# A nanobody at the surface of a DUF6984 protein

The starting design was a 122-residue nanobody modelled against a DUF6984 domain-containing protein from Paraburkholderia. Every structure and outcome here was computed, with nothing measured in a laboratory.

Target sequence: MDRELTDCEKSFIREVAARLDPEDGARLTHDLANAHAEPMLDDGSLILFHIDGYQRPQERGQHTYPYEGTLKDADGAVVDVLLLADPADRLFQLEFLRWGDGPLKKPDWTTLKIVHISDRGKF

Starting nanobody: EVQLVESGGGLVQPGGSLRLSCAASGFTFSNYFMSWVRQAPGKGLEWIGRIDNPGYARYNPSLKSLVTISRDNSKNTLYLQMNSLRAEDTATYYCARALDGFTRRVGLFDIWGQGTTVTVSS

A model of the two together, with the target as the first chain:
């Protein structure tokens, strides 16, 4: 069940792309322009992107882009917003990692902060 | 054949430290996020944290100051350093390979180790 990306999803991905090296940012911007979203979980916490005209590698794997978000869920729980690439560095998934009991409720995008992954403290 | 094998568990006194290892084989370790999960006796599974391919870790906030996850991709090995251990940290500790993009539900890990038991007792 594919859908269009929301304005918040697009804005987040554009902000990540703007922070990357020019070649990587251009690729992410291109992928975003051709992407459709498939929610993978009932609470909306994992979204798989499908890129028009692109066939993903058969090898499993993923990695984060070096910038991620943090925001608050509706009940104030901390949520990490993770953008993931496939092994060929193509836009793959958006994940909301909720640090609280139960499923994701409703992310408050007005609380979004974007940070470099090295600024999270531990490594 | 894909395998994860944990080691380093044992008996430790409260306040002590312990380092667990997880040896991976049969897959391209450097392409996967890896997680540590624990299960205390009679309790459900608790996600400790996740580390991505270049080595950036995210932790359950309730455990953040007590644990450090690291990886050595050249040795196909995942590590969990635990400090200031308490009796409530007694559990079986598992390393797990995440399905693509699934990180917050332990039922979405496709490969698990056998576990290593840590007992914190005076």
């Amino acid at each position: 069940m594919d859908r269009e990306l929301t304005d918040c999803e697009k804005s987040f991905i554009r902000e990540v792309a703007a922070r990357l090296d020019p070649e990587d940012g251009a690729r992410l911007t291109h992928d975003l322009a051709n992407a459709h979203a498939e929610p993978m979980l009932d609470d909306g916490s994992l979204i798989l992107f499908h890129i028009d005209g692109y066939q993903r590698p058969q090898e499993r794997g993923q990695h984060t882009y070096p910038y991620e978000g943090t925001l608050k869920d509706a009940d104030g729980a901390v949520v990490d917003v993770l953008l993931l690439a496939d092994p060929a560095d193509r836009l793959f998934q958006l994940e909301f990692l909720r640090w609280g009991d139960g499923p994701l409720k409703k992310p408050d995008w007005t609380t979004l902060k974007i940070v470099h992954i090295s600024d999270r403290g531990k490594f | 054949e894909v395998q994860l094998v944990e080691s380093g568990g044992g008996l430790v006194q409260p306040g002590g430290s312990l380092r667990l290892s997880c040896a991976a084989s049969g897959f391209t370790f450097s392409n996967y996020f890896m997680s540590w999960v624990r299960q205390a006796p009679g309790k459900g599974l608790e996600w400790i944290g996740r580390i991505d391919n270049p080595g950036y870790a995210r932790y359950n906030p309730s455990l953040k100051s007590l644990v450090t996850i690291s990886r050595d991709n050249s040795k196909n090995t995942l590590y969990l350093q635990m400090n200031s251990l308490r009796a409530e940290d007694t559990a079986t500790y598992y390393c797990a390979r995440a399905l693509d993009g699934f990180t917050r539900r332990v039922g979405l890990f496709d490969i698990w180790g056998q576990g290593t038991t840590v007992t914190v007792s005076s």

With each chain numbered sequentially, the binder's CDR1 lay along the target loop from E59 to T64. In CDR2, R50 and R58 formed salt bridges with target E95 and E68. CDR3 reached target L41, L46 and Q93, while framework residues rested against target W99. Each round mutated the parent sequence, meaning the best design so far.

## The CDRs around target R60 and Q62

In round 1, introducing F33Y+Y56N was predicted to lower binding sharply, so the parent sequence stayed. Binder F33 had rested against target Q62 and L84, and binder Y56 against target I117. The variant could not be placed reliably, leaving no new contacts to explain the loss.

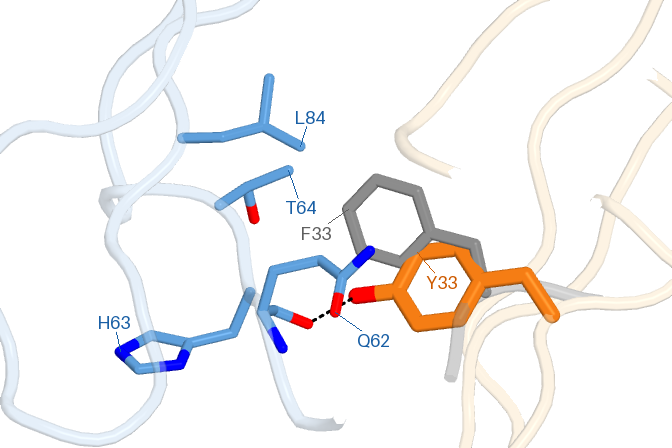
F33Y is shown with the old side chain in gray, the new one in orange, and target Q62, H63, T64 and L84 in blue. These views use one predicted model apiece and draw its polar contacts as dashes; the description keeps to bonds found in a majority of the models.

In round 2, the D100L+R104Q variant had about the same predicted recognition as the parent sequence and was not kept. Leucine lost the aspartate's hydrogen bond to the target G61 backbone. Glutamine perhaps compensated by meeting target L97 and W99 and bonding to the R98 backbone.

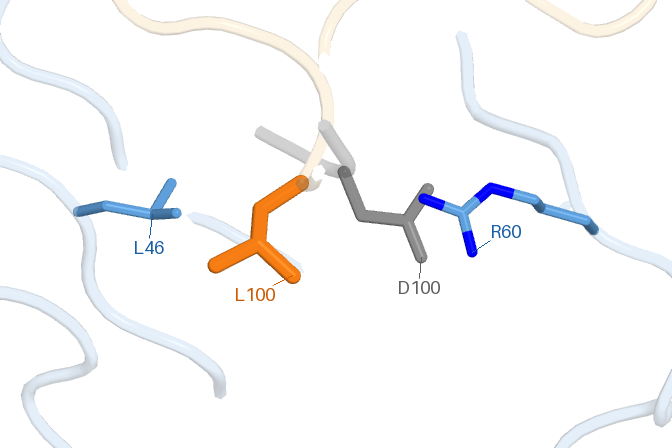
D100L appears beside target L46 and R60, with the old binder laid onto the new pose.

With T28R+F102I in round 3, binding would probably have been little changed, and the parent sequence stood. The arginine paired with target E59, while binder position 102 exchanged target M40 and L46 for L84 and E95. Lost hydrogen bonds from CDR2 to target T64 and R120 may have offset any gain.

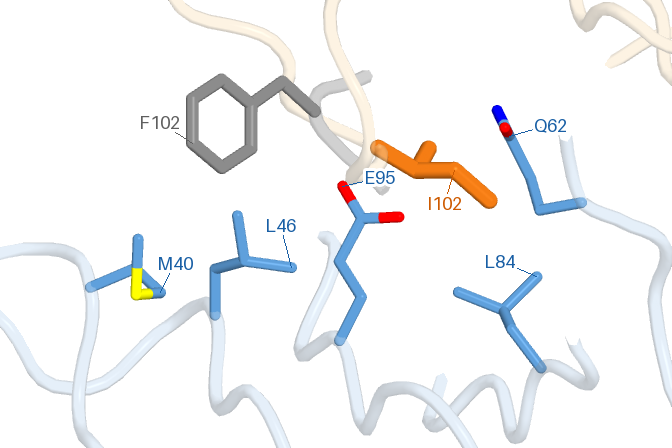
F102I is drawn among target M40, L46, Q62, L84 and E95.

In round 4, the modelled grip of L99E+D100G neither tightened nor loosened appreciably, and the pair was set aside. The glutamate formed a salt bridge with target R60, while glycine gave up the aspartate's hold on target R60 and G61. In effect, the acidic partner moved one position along CDR3.

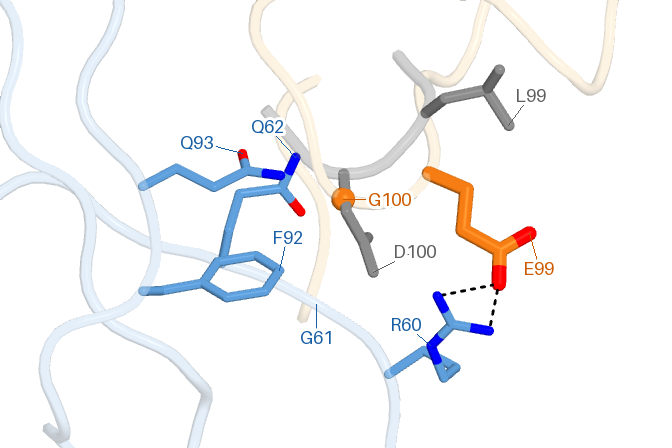
L99E+D100G is shown near target R60, G61, Q62, F92 and Q93.

## The target strand from Q93 to L97 and its neighbors

In round 5, D52E+D100G+F102A made the binder far superior in predicted binding, and this became the parent sequence. The backbone of binder A102 hydrogen-bonded to target E95, although binder E52 and G100 made only glancing contacts. Binder F33 gained a backbone bond to target Q62 as binder N53 lost its bond there, and binder R58 added a salt bridge to target D80. Smaller side chains may have let CDR3 settle against the strand, but no single mutation could be credited.

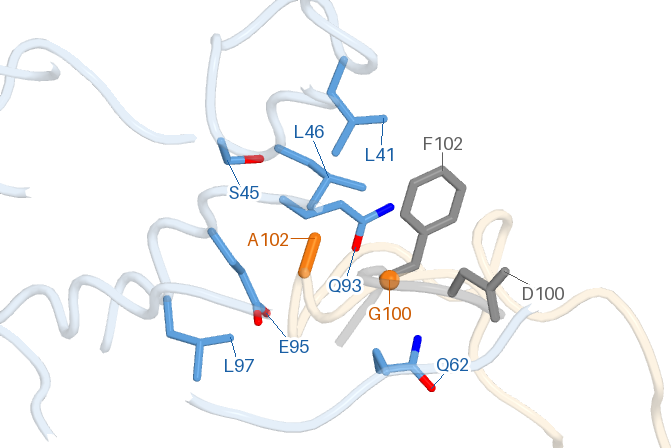
D100G+F102A appears with target residues including L46, Q62, Q93 and E95.

Put simply, G100L+A102Y+L108E in round 6 was predicted to make the binder stick less tightly, and it was dropped. The new leucine reached target Q62, but tyrosine lost the backbone bond to target E95. Glutamate abandoned target L41, a hydrophobic partner poorly suited to a charged side chain.

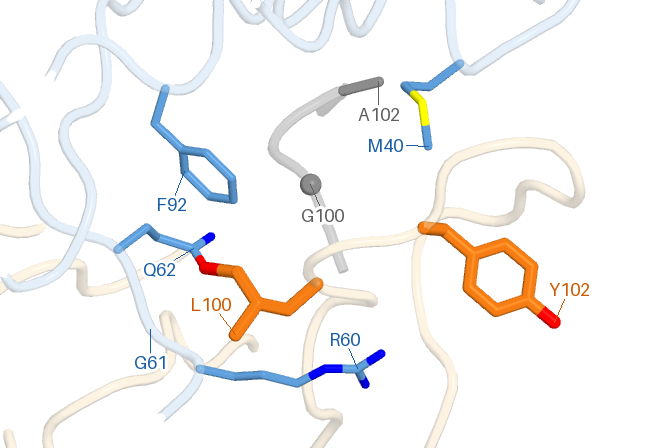
G100L+A102Y is drawn near target M40, R60, G61, Q62 and F92, with the old binder laid onto the new pose.

Introducing F33N+Y56W in round 7 lowered computed binding, leaving the parent sequence in place. Asparagine kept the phenylalanine's contact with target Q62 but lost H63 and L84. Tryptophan lay against target I117 and S118, whereas tyrosine had met R120. Either change could have been costly.

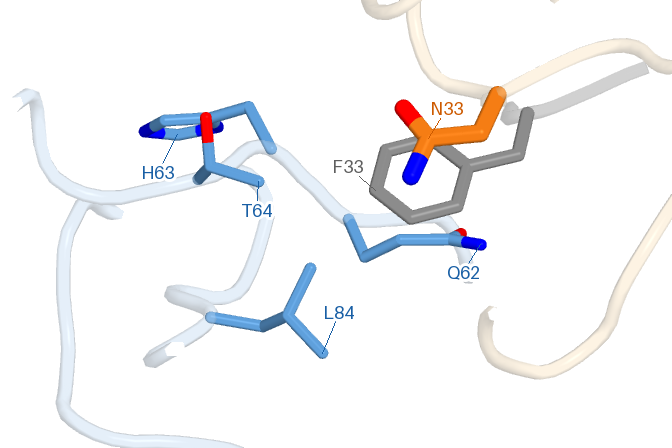
F33N is shown against target Q62, H63, T64 and L84.

In round 8, predicted recognition by the G100L+A102P variant was poorer, and it too was discarded. Leucine only brushed the target. Proline contacted target L41 and L46, but the backbone bond to E95 disappeared, consistent with proline having no amide hydrogen to donate. Binder F33 also lost its backbone bond to target Q62.

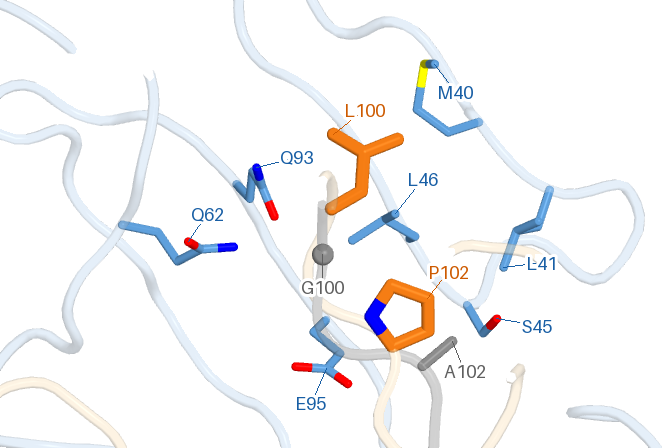
G100L+A102P appears among target residues including L41, L46, Q93 and E95.

## The flanks at target L41 and R120

With L99E+R105H in round 9, binding was expected to improve, and both mutations entered the parent sequence. Histidine stayed against target L41, trading the arginine's salt bridge with D43 for a hydrogen bond to S45. Binder E99 only grazed target R60, and the backbone bond to target Q62 passed from binder position 99 to G100. Binder T103 gained hydrogen bonds to target E95, suggesting a better-seated loop.

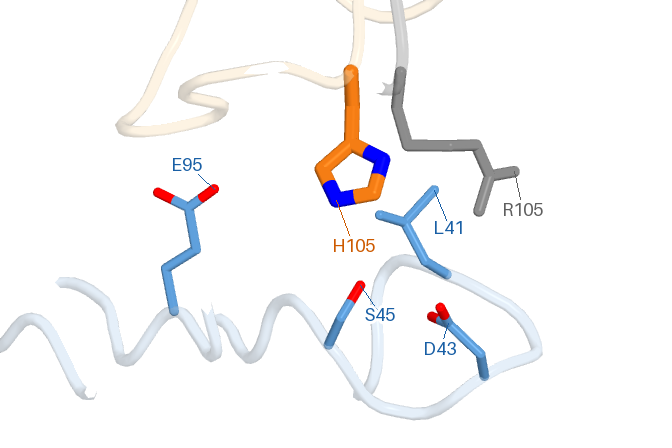
R105H is drawn beside target L41, D43, S45 and E95.

In round 10, the modelled grip of P54D+Y59K tightened, and this pair was also carried forward. Where proline had made no lasting contact, aspartate formed a salt bridge with target R120, as did binder E52. Lysine gave up the tyrosine's contact with target F123 and scarcely reached W99. Charge pairing was a plausible source of the gain, though neither mutation was tested alone.

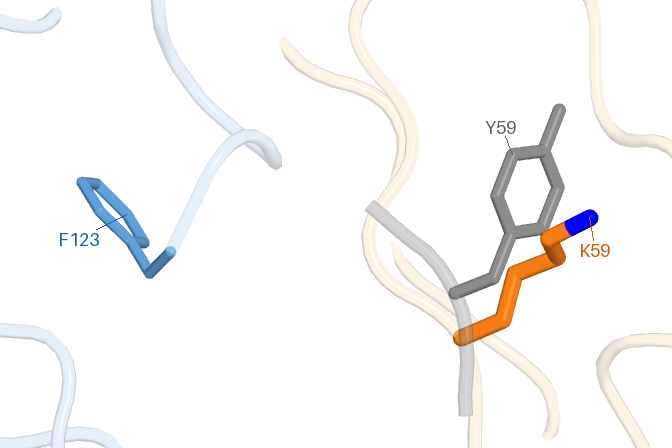
Y59K is shown with target F123.

## The central loop and strand of the target

In round 11, N53D+G100D left the binder inferior in predicted binding, so the parent sequence was retained. Binder D53 still met target H63 but lost the hydrogen bond to the Q62 backbone, perhaps because aspartate lacks asparagine's donor group. Binder D100 gained a salt bridge to target R60 and a backbone bond to Q93, yet gave up the bond to Q62.

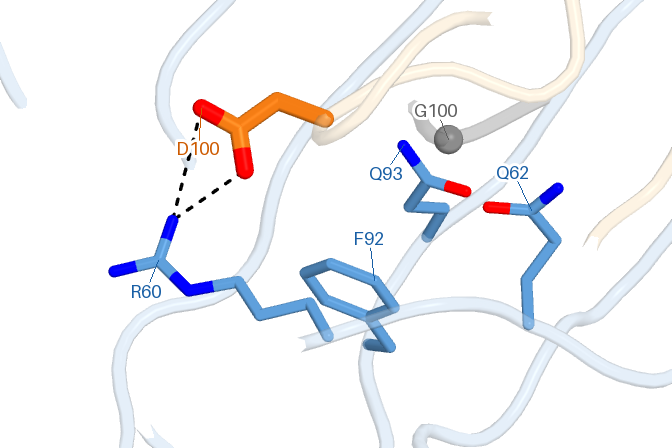
G100D appears near target R60, Q62, F92 and Q93.

In round 12, F33T+K59T+T103R was predicted to make the binder stick far less tightly and was rejected. Binder T33 hydrogen-bonded to target Q62 but no longer covered H63 and L84, while binder position 59 remained marginal. The arginine replaced threonine's hydrogen bonds to target E95 with a salt bridge, and binder E52 lost its pairing with target R120. The new charge pair apparently could not offset these losses.

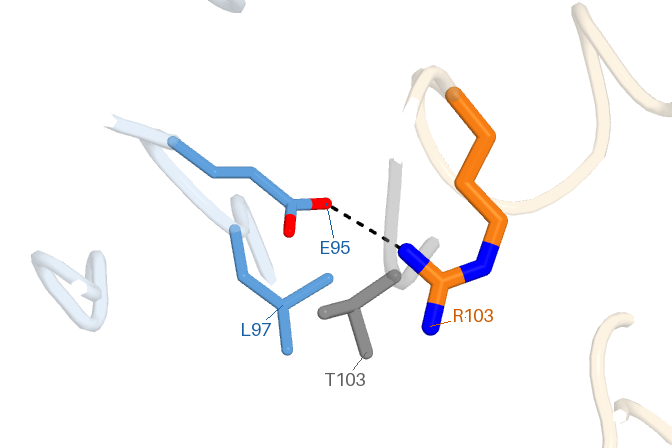
T103R is drawn with target E95 and L97, with the old binder laid onto the new pose.

Introducing T28V+F33L in round 13 reduced computed binding, and neither mutation was kept. Valine preserved the backbone bond to target E59 but lacked threonine's hydrogen-bonding hydroxyl. Leucine met target Q62 without reaching H63 or L84, suggesting that this patch needed the ring's shape as well as its hydrophobicity.

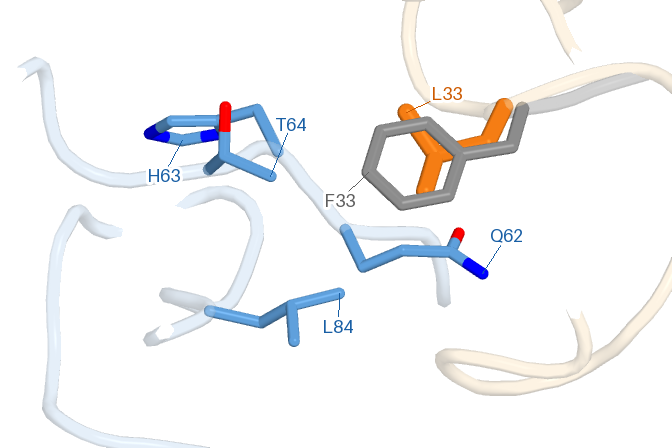
F33L is shown facing target Q62, H63, T64 and L84.

In round 14, the predicted grip of Y32N+F33T+R104K loosened greatly, and the parent sequence stood. Asparagine held target R60 but lost G61, threonine hardly reached Q62, and lysine left L97 for R98 and W99. The pose shifted, and binder T28 and N31 lost their bonds to target E59 and Q62. Removing neighboring aromatic rings may have unseated CDR1.

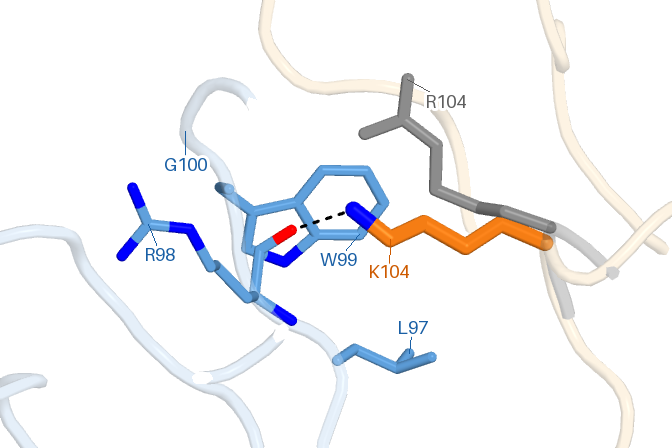
R104K appears beside target L97, R98, W99 and G100.

In round 15, G100L+H105N presumably made the binder inferior to the parent sequence, which was retained. Leucine contacted target L46, and its backbone bonded to Q93 in place of Q62. Asparagine kept little of the histidine's contact with target L41, and binder T103 lost its side-chain bond to target E95, hinting at a less snug CDR3.

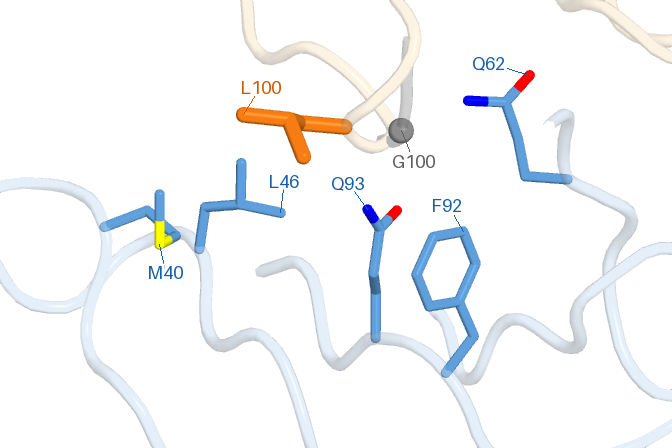
G100L is drawn among target M40, L46, Q62, F92 and Q93.

In round 16, R50N+A102Y was predicted to make the binder stick less tightly and was not adopted. The short, neutral asparagine lost the salt bridge to target E95. Tyrosine found target L82 and L97 and made a backbone bond to E95, but binder T103 lost contacts with that same strand, and binder D54 lost its salt bridge to target R120.

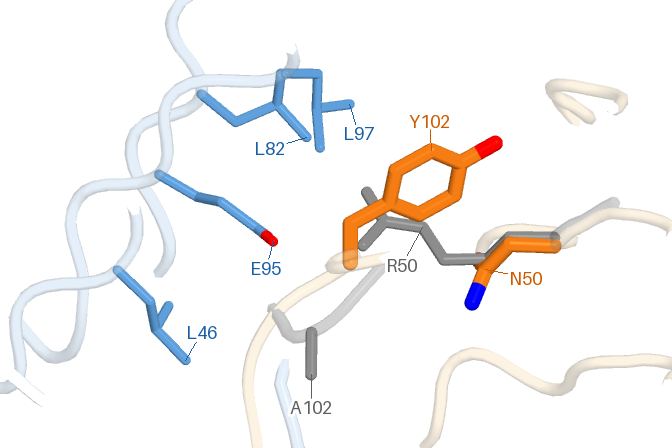
R50N+A102Y is shown with target L46, L82, E95 and L97.

## The interface as a whole

The best design came from round 10. It carried D52E+P54D+Y59K+L99E+D100G+F102A+R105H and ranked far above the start in predicted binding.

Final sequence: EVQLVESGGGLVQPGGSLRLSCAASGFTFSNYFMSWVRQAPGKGLEWIGRIENDGYARKNPSLKSLVTISRDNSKNTLYLQMNSLRAEDTATYYCARAEGGATRHVGLFDIWGQGTTVTVSS

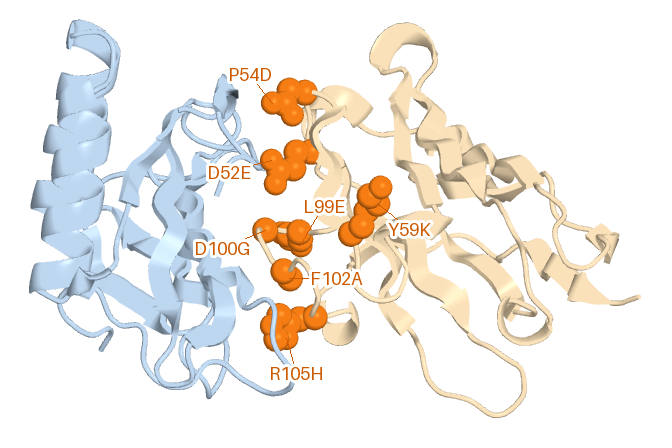
The final complex shows the target in pale blue and the binder in pale orange, with side chains that differ from the start as orange spheres.

The predictions favored phenylalanine at binder position 33, spanning target Q62, H63 and L84, with binder T28, N31, Y32 and N53 hydrogen-bonding along that target loop. They also favored complementary charges: binder R50 against target E95, binder R58 against target E68 and D80, acids at binder 52 and 54 against target R120, and binder E99, which paired with target R60 in the final model.

In CDR3, the preferred pattern was small residues at 100 to 102, with backbone bonds to target Q62 and Q93, followed by a threonine bonding to target E95. Binder H105 and L108 covered target L41, and framework W47 and P61 covered target W99.

The predictions argued against replacing binder F33, returning bulk to the trimmed CDR3, or removing the binder's R50 charge. Each such change came with other mutations, so these cautions remained inferences, best supported where losses recurred, as at F33.